The target was a DUF3052 domain-containing protein from Actinomycetota, and the sequence used may be just one domain of it. The site lay on a patch of helical surface, flanked by loops and a neighboring strand.

Target sequence: MSVISKLQIKPGQSVVVLGKPDDVQLEIEAAGDAAAADAVLAFVTTSGDLLGTDAQAALAAARRDALAWVAYPKGGKLGTDLNRDTLAAALSERGVRPVRQVAIDDTWSALRFRPGD

The starting binder, an antibody Fv with a heavy and a light variable domain: VH: EVQLVQSGAEVKKPGASVKVSCKASGYTFSSILMHWVRQAPGQGLEWIGYIATVLGIPTYARKFQGRVTMTADTSTSTVYMELSSLRSEDTAVYYCARGYGRDKYYFGYWGQGTLVTVSS VL: DVQVTQSPSSLSASVGDRVTITCRSSQSLLEDDGTNKLSWYLHKPGKAPQLLIYEASNRASGVPDRFSGSGSGTDFTLTISSLQPEDFATYYCQQSIGQFYTFGQGTKVEIK

Here is the predicted structure of the unmutated complex.
């Protein structure tokens, strides 16, 4: 299953990818404004990155119930202090809720957020 | 060697609060979550929630939302669970627990348990 | 929240018996990396719970090979191939597919 399919992105939907490392291979043609995009995928490495504008763009997308994904390193790779549940806890305080996790590659997983309860 | 050592037994009256501690030792920086689980007499295991210890940010089971507060003190490697507005049905043994690693979402390490008794 | 339900709630067995306990989830516990977020625990009065099986089928360190786990998706089984005296306990399954964990109601294995 392709990464696009795992991220639930359908043909014709606009996608914005933020903070993607150069060595991550995505078959996604990113274009447009994050505030209007059908899907936002933001890459974060540490909990400190959750305060940055990329994470804020993903939160805004989640609040309007667009396809909002936050990618983080698996297994403590890249020196991350994040895992699925620490990321979920941190962002749940900011008015969103986690609903699904997928693997992007051997290094990265992504967690989908929707509007909080 | 990973060890989780909990504070001692508590006896409380209805309406009071209790704060249970769990001190971790002997582990590396591979796990960043601490969970709390309880078992009331004659009941099964019940998950209460977890705290992201580095971040100090908790997630609570819906049943406990509004009555439980979890905190972490990274300088002493200690987490706390406080349960307020106690009722007799909160009488239970309370356990802290954690996984073996960051992506291990199951409980390999357990504290010895803390009996909390709520009685008039 | 994802719920898990065990069957039976209790059973009586003799030493040497084959024991099978099932756990059914209200939604799939299978992640796209091929792992099932289902674990099994043993619990005896006065002791902390003990992890037996993680990710549906992997024995935890030090767990005897008479314990095995199987299943995927929504239906899971813990098998004790030859029950020993120390195996009389209550067994719990637990799901961890998302941030809200739940335990099954437990299965008490009693001596016949």
């Amino acid at each position: 299953m392709s990464v696009i399919s795992k991220l639930q992105i359908k043909p014709g939907q606009s996608v914005v990818v933020l903070g993607k490392p150069d060595d991550v291979q995505l078959e996604i043609e990113a274009a447009g404004d994050a505030a209007a995009a059908d899907a936002v995928l933001a890459f974060v490495t540490t909990s400190g990155d959750l305060l940055g504008t990329d994470a804020q763009a993903a939160l805004a997308a989640a609040r309007r119930d667009a396809l909002a994904w936050v990618a983080y390193p698996k297994g403590g790779k890249l020196g991350t202090d994040l895992n699925r549940d620490t990321l979920a806890a941190a962002l749940s305080e900011r008015g969103v809720r986690p609903v699904r996790q997928v693997a992007i590659d051997d290094t990265w997983s992504a967690l989908r957020f929707r509007p909080g309860d | 060697e990973v060890q989780l050592v909990q504070s001692g037994a508590e006896v409380k009256k209805p309406g009071a609060s209790v704060k249970v501690s769990c001190k971790a030792s002997g582990y590396t920086f591979s796990s960043i979550l601490m969970h709390w689980v309880r078992q009331a007499p004659g009941q099964g295991l019940e998950w209460i929630g977890y705290i992201a210890t580095v971040l100090g940010i908790p997630t609570y089971a819906r049943k406990f939302q509004g009555r439980v507060t979890m905190t972490a003190d990274t300088s002493t490697s200690t987490v706390y669970m406080e349960l307020s507005s106690l009722r007799s049905e909160d009488t239970a043994v309370y356990y802290c627990a954690r996984g073996y690693g960051r992506d291990k979402y199951y409980f390999g390490y357990w504290g010895q348990g803390t009996l909390v008794t709520v009685s008039s | 929240d994802v719920q898990v339900t065990q069957s039976p709630s209790s059973l009586s067995a003799s030493v040497g018996d084959r024991v099978t306990i099932t756990c059914r989830s209200s939604q799939s516990l299978l992640e796209d990396d091929g792992t099932n977020k289902l674990s099994w625990y043993l619990h005896k009065p006065g002791k902390a719970p003990q992890l037996l099986i993680y990710e549906a089928s992997n024995r935890a360190s030090g767990v005897p090979d008479r314990f095995s786990g199987s299943g995927s998706g929504t239906d899971f089984t813990l098998t004790i191939s030859s029950l020993q005296p120390e195996d009389f306990a209550t067994y719990y399954c637990q799901q961890s597919i998302g941030q809200f964990y739940t335990f099954g109601q437990g299965t008490k294995v009693e001596i016949k």

All structures and outcomes here came from computational prediction rather than measurement, so real binding may differ. Residues are numbered sequentially along each chain, not by an antibody scheme. Binder residues are labeled heavy or light, and unlabeled ones belong to the target.

In the starting model, the heavy chain covered the helix from R84 to E93 and the loop from G75 to N83. The light chain also met R84 and D85, and reached across to P98, the strand at Q101 to A103, and K6.

Round 1 tried heavy I57->K + heavy P58->F, which ranked far worse than the start. In CDR-H2, heavy I57 had rested against A89, A90 and E93, while heavy P58 only grazed A89. The variant could not be placed reliably on the target. Lysine may have suited the alanine surface poorly, or losing proline may have loosened the loop.

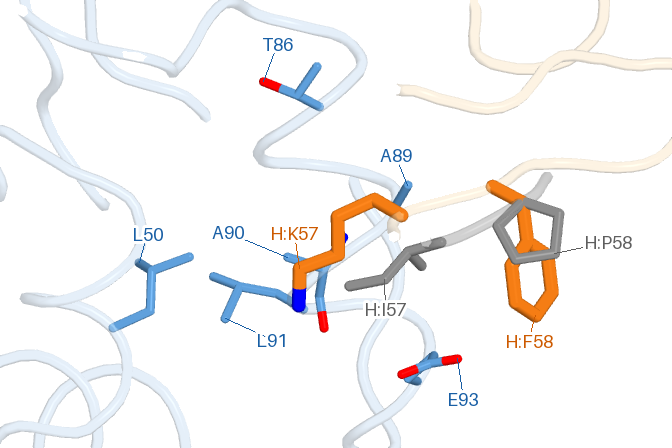
Heavy I57->K + heavy P58->F overlaid on the earlier pose, with old side chains in gray, new ones in orange, and target residues including A89, A90 and E93 in blue. These views use one predicted model apiece and draw its polar contacts as dashes; the text follows the consensus of the predictions, so the two can differ.

In round 2, heavy D103->H + light Q99->I brought a large predicted loss. Heavy D103, in CDR-H3, had hydrogen-bonded to the backbone of G75, and light Q99, in CDR-L3, had lain against A88 and P98. With no dependable model of the new complex, neither swap could be singled out.

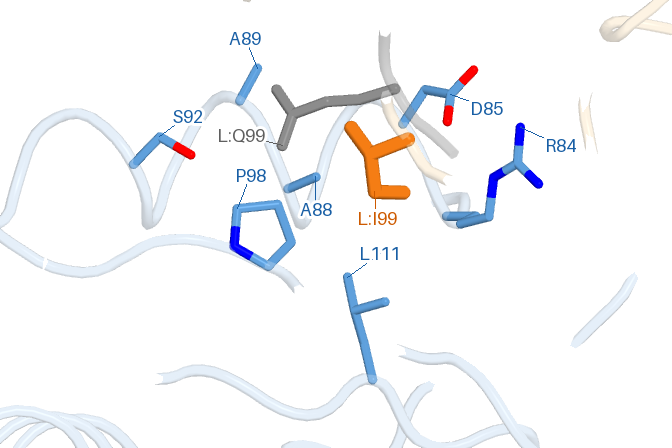
Light Q99->I beside A88, S92 and P98.

Round 3 paired heavy R102->Q + light I97->P, and computed binding went down sharply. Heavy R102 had touched G76 and hydrogen-bonded to T80 and N83; glutamine instead bonded to the backbone of T80, D81 and L82. Light I97 had made a backbone hydrogen bond to R84, which proline hardly reached. The glutamine's new bonds apparently did not repay what the pair gave up.

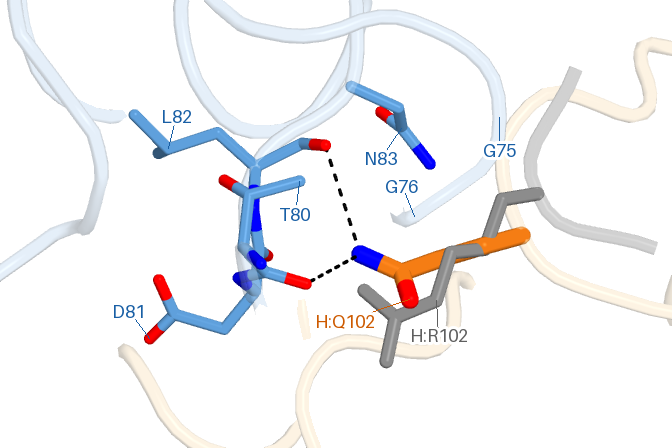
Heavy R102->Q near G76 and the stretch from T80 to N83.

Heavy L33->Y + light G98->Q, in round 4, was computed to be strongly unfavorable. Heavy L33, in CDR-H1, had sat against D85 and T86, and light G98 had bonded to R84 through its backbone. The new arrangement was uncertain, though a tyrosine so close to the helix could have crowded it.

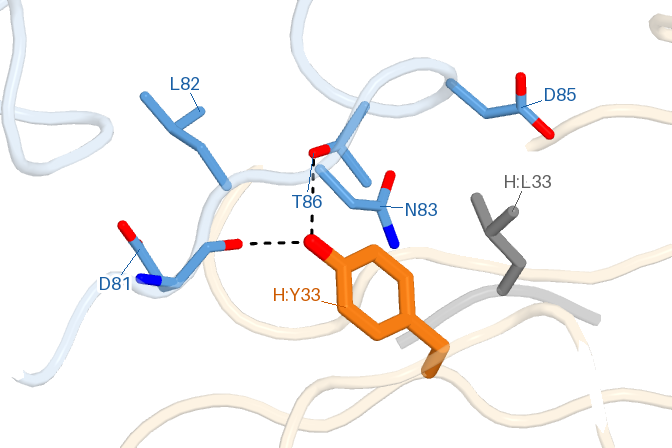
Heavy L33->Y next to N83, D85 and T86.

Round 5, heavy I32->T + light Y101->E, ranked far worse. Heavy I32 had contacted D81, L82 and T86, and light Y101 had hydrogen-bonded to D85. No trustworthy pose emerged, but replacing an aspartate's hydrogen-bond partner with another negative charge was a plausible cost.

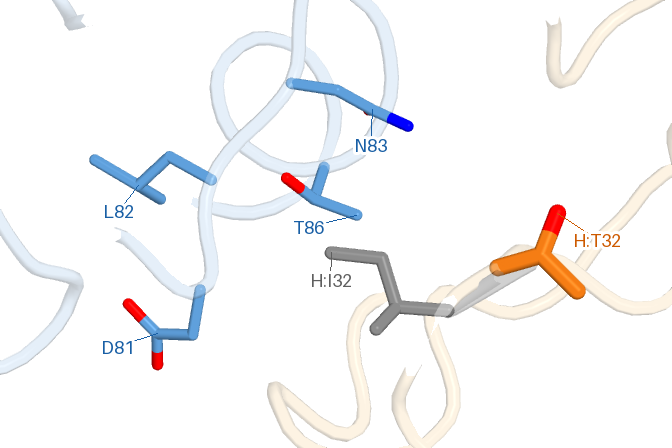
Heavy I32->T overlaid on the earlier pose, with D81, L82 and T86.

For round 6 the swaps were heavy T59->W + heavy D103->Q, and the predicted loss was large. Heavy T59 had merely brushed A89, whereas heavy D103 had held the G75 backbone. The variant had no settled placement, leaving it unclear whether the added bulk or the missing aspartate mattered more.

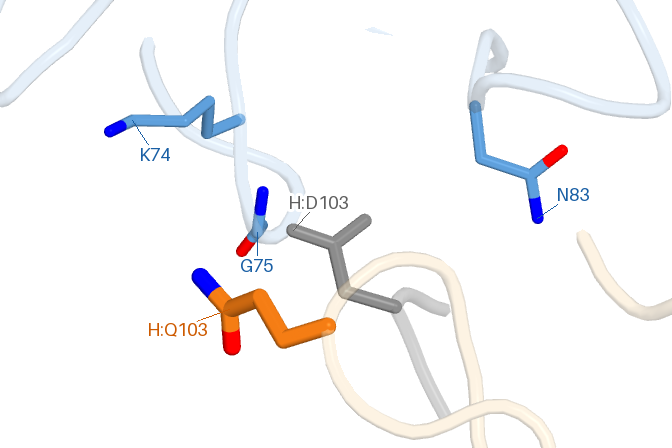
Heavy D103->Q overlaid on the earlier pose, with K74, G75 and N83.

Round 7 tried heavy G108->A + light G98->F, which ranked far better. Phenylalanine kept the backbone bond to R84 and added packing against V99 and R100. Heavy position 108, in CDR-H3, had no lasting target contact before or after, although alanine might have steadied the loop by limiting its flexibility. The credit could not be divided, and both swaps went forward in the best design so far.

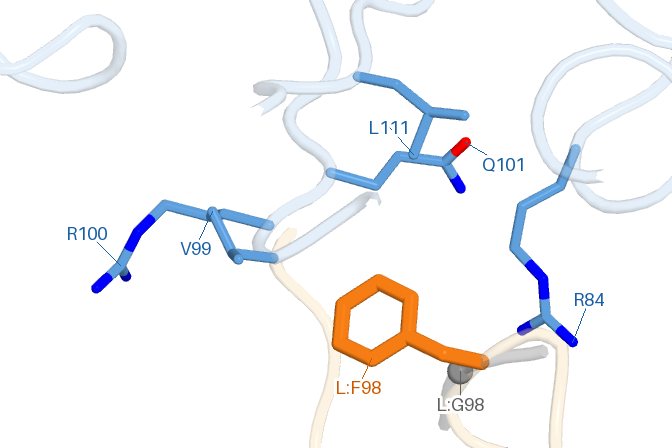
Light G98->F among R84, V99 and R100.

With heavy I57->M + light I97->W in round 8, computed binding went down from that new level. Methionine covered the same A89, A90 and E93 as isoleucine had. Tryptophan lost the backbone bond to R84, as did neighboring light F98, and light Q99 slipped off A88. New light F98 packing and a salt bridge from light E31 to R84 seemed not to compensate.

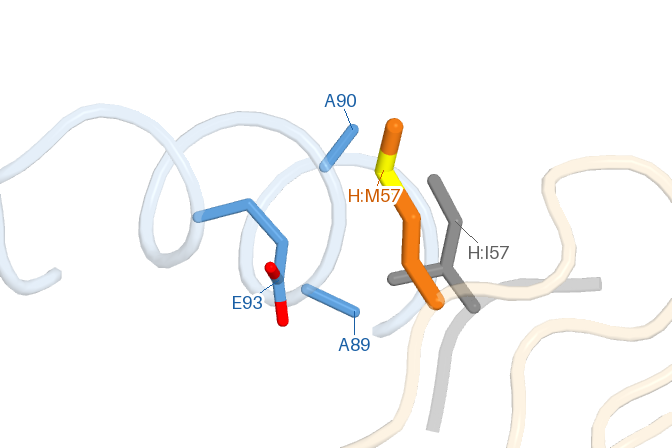
Heavy I57->M facing A89, A90 and E93.

Round 9 made one swap, light Q99->P, for a large predicted loss. In the best design so far, the glutamine had lain on A88 and P98 and hydrogen-bonded to S92. Proline only skimmed P98, and the backbone bond from light I97 to R84 vanished amid other shifts. Its short, rigid ring probably both removed contacts and reshaped CDR-L3.

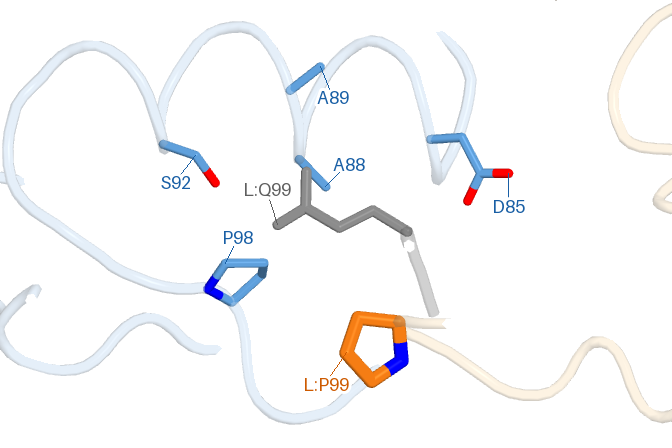
Light Q99->P near A88, S92 and P98.

In round 10, heavy D103->E + heavy Y105->D was computed to be highly unfavorable. Heavy D103 had bonded to G75, while heavy Y105 had stretched along N83, R84 and D85 and bonded to the R84 backbone. The variant's pose was unresolved, but trading that aromatic ring for an acid near D85 looked chemically costly.

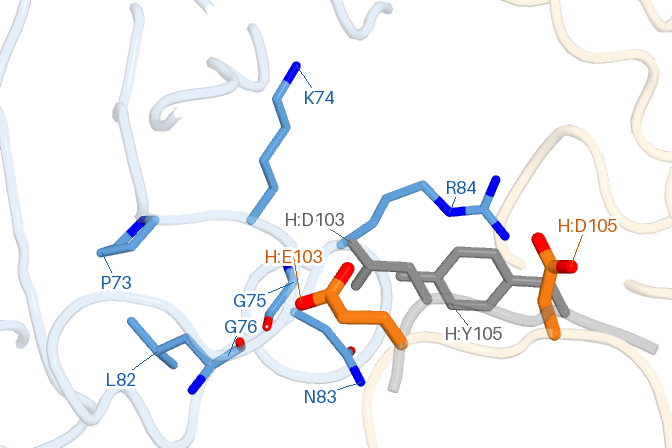
Heavy D103->E + heavy Y105->D with G75, N83 and R84.

Heavy Y50->D followed in round 11 and ranked far worse. This CDR-H2 tyrosine had pressed against D85 and hydrogen-bonded to its backbone. Aspartate offered neither contact and put a negative charge close to that of D85, suggesting repulsion on top of the lost fit.

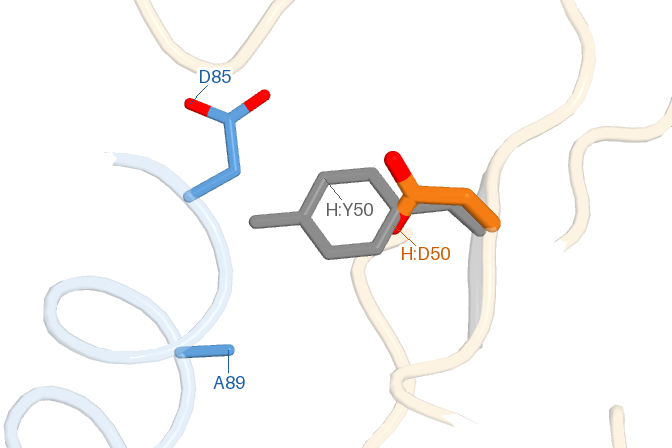
Heavy Y50->D opposite D85 and A89.

Round 12 tested heavy L33->F, and computed binding went down steeply. Leucine had fitted against D85 and T86, but phenylalanine yielded no convincing complex. Together with the tyrosine of round 4, this suggested too little room for an aromatic ring here.

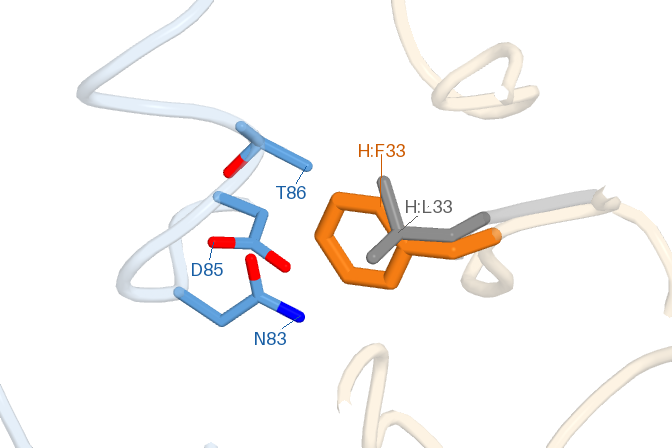
Heavy L33->F overlaid on the earlier pose, with N83, D85 and T86.

In round 13, heavy Y50->G gave a large predicted loss. Glycine kept none of the tyrosine's hold on D85, and heavy R102 also came away from G75. Since no charge was added, repulsion was unlikely to be the whole story in round 11: the tyrosine itself seemed to matter.

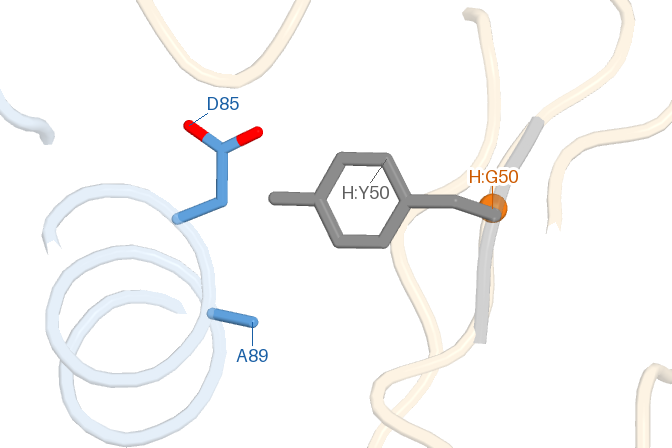
Heavy Y50->G beside D85 and A89.

Round 14 combined light K37->Y + light F98->Q, which ranked about the same and was not kept. Light position 37, in CDR-L1, stayed at the fringe of R84 with either residue. Glutamine at light 98 gave up the packing on V99 and R100 but preserved the backbone bond to R84. Unless the swaps offset each other, the phenylalanine ring contributed less than its contacts implied.

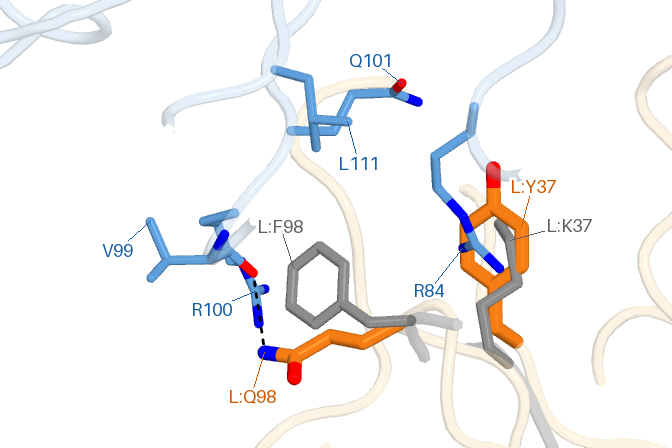
Light K37->Y + light F98->Q around R84, V99 and R100.

Round 15 tested heavy I32->F, and computed binding went up, making this the best design so far. By this stage heavy I32 had lost the steady contacts it made at the start, and phenylalanine formed none either. Elsewhere, heavy L33 lost touch with T86, heavy L55 with S47, and heavy R102 with G75. The contacts did not explain the gain.

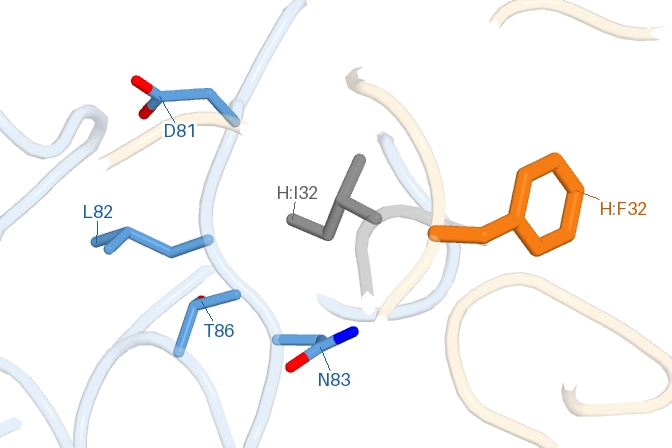
Heavy I32->F with D81, L82, N83 and T86.

In round 16, heavy L33->P + light F98->G produced a predicted gain and was kept. Where leucine had leaned on D85, proline sat lightly by N83, D85 and T86. Glycine, the starting residue at light 98, shed the V99 and R100 packing but retained the backbone bond to R84. Heavy L55 regained S47, heavy R102 regained G75, and light Y101 added a hydrogen bond to R84. A compact residue at heavy 33 may have let its neighbors settle, though it was never tested alone.

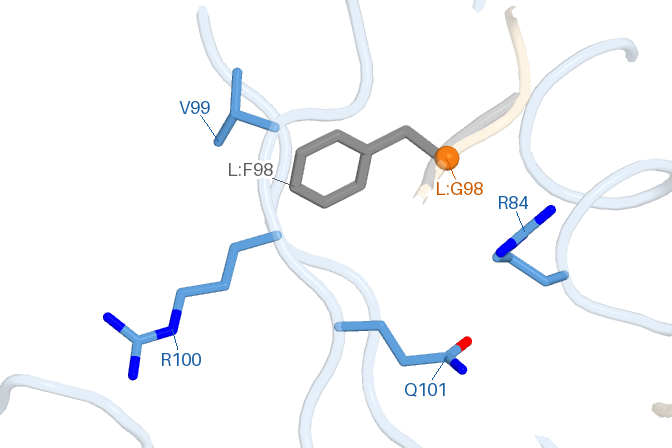
Light F98->G near R84, V99 and R100.

The round 16 design was the best overall. It differed from the start by heavy I32->F + heavy L33->P + heavy G108->A, ranked far better, and had a confidently predicted interface.

Final sequence: VH: EVQLVQSGAEVKKPGASVKVSCKASGYTFSSFPMHWVRQAPGQGLEWIGYIATVLGIPTYARKFQGRVTMTADTSTSTVYMELSSLRSEDTAVYYCARGYGRDKYYFAYWGQGTLVTVSS VL: DVQVTQSPSSLSASVGDRVTITCRSSQSLLEDDGTNKLSWYLHKPGKAPQLLIYEASNRASGVPDRFSGSGSGTDFTLTISSLQPEDFATYYCQQSIGQFYTFGQGTKVEIK

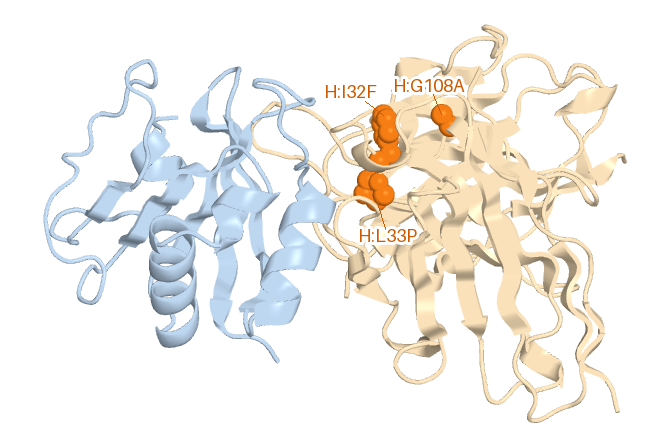
The whole final complex, with the target in pale blue, the binder in pale orange, and side chains that differ from the start as orange spheres.

Taken together, the predictions favored a binder built around R84 and D85. Tyrosines at heavy 50, heavy 105 and light 101 supplied uncharged hydrogen-bond partners there, the heavy pair adding broad packing, and the evidence was cleanest for heavy Y50. Light 96 to 98 held R84 through their backbone, so the shape of CDR-L3 appeared to count for more than the side chain at light 98. Next door, glutamine at light 99 was favored for reaching A88 and P98.

Around that center, the best model kept aliphatic side chains at heavy 55 and 57 against the helix, heavy R102 and heavy D103 on the target loop, and acidic light D32 paired with K6, though none was tested by itself. It also carried phenylalanine at heavy 32, compact proline at heavy 33 and alanine at heavy 108, all with little or no direct contact. The predictions argued against acids close to D85, aromatic rings at heavy 33, removing heavy Y50, and CDR-L3 swaps that disturbed the backbone bonds to R84.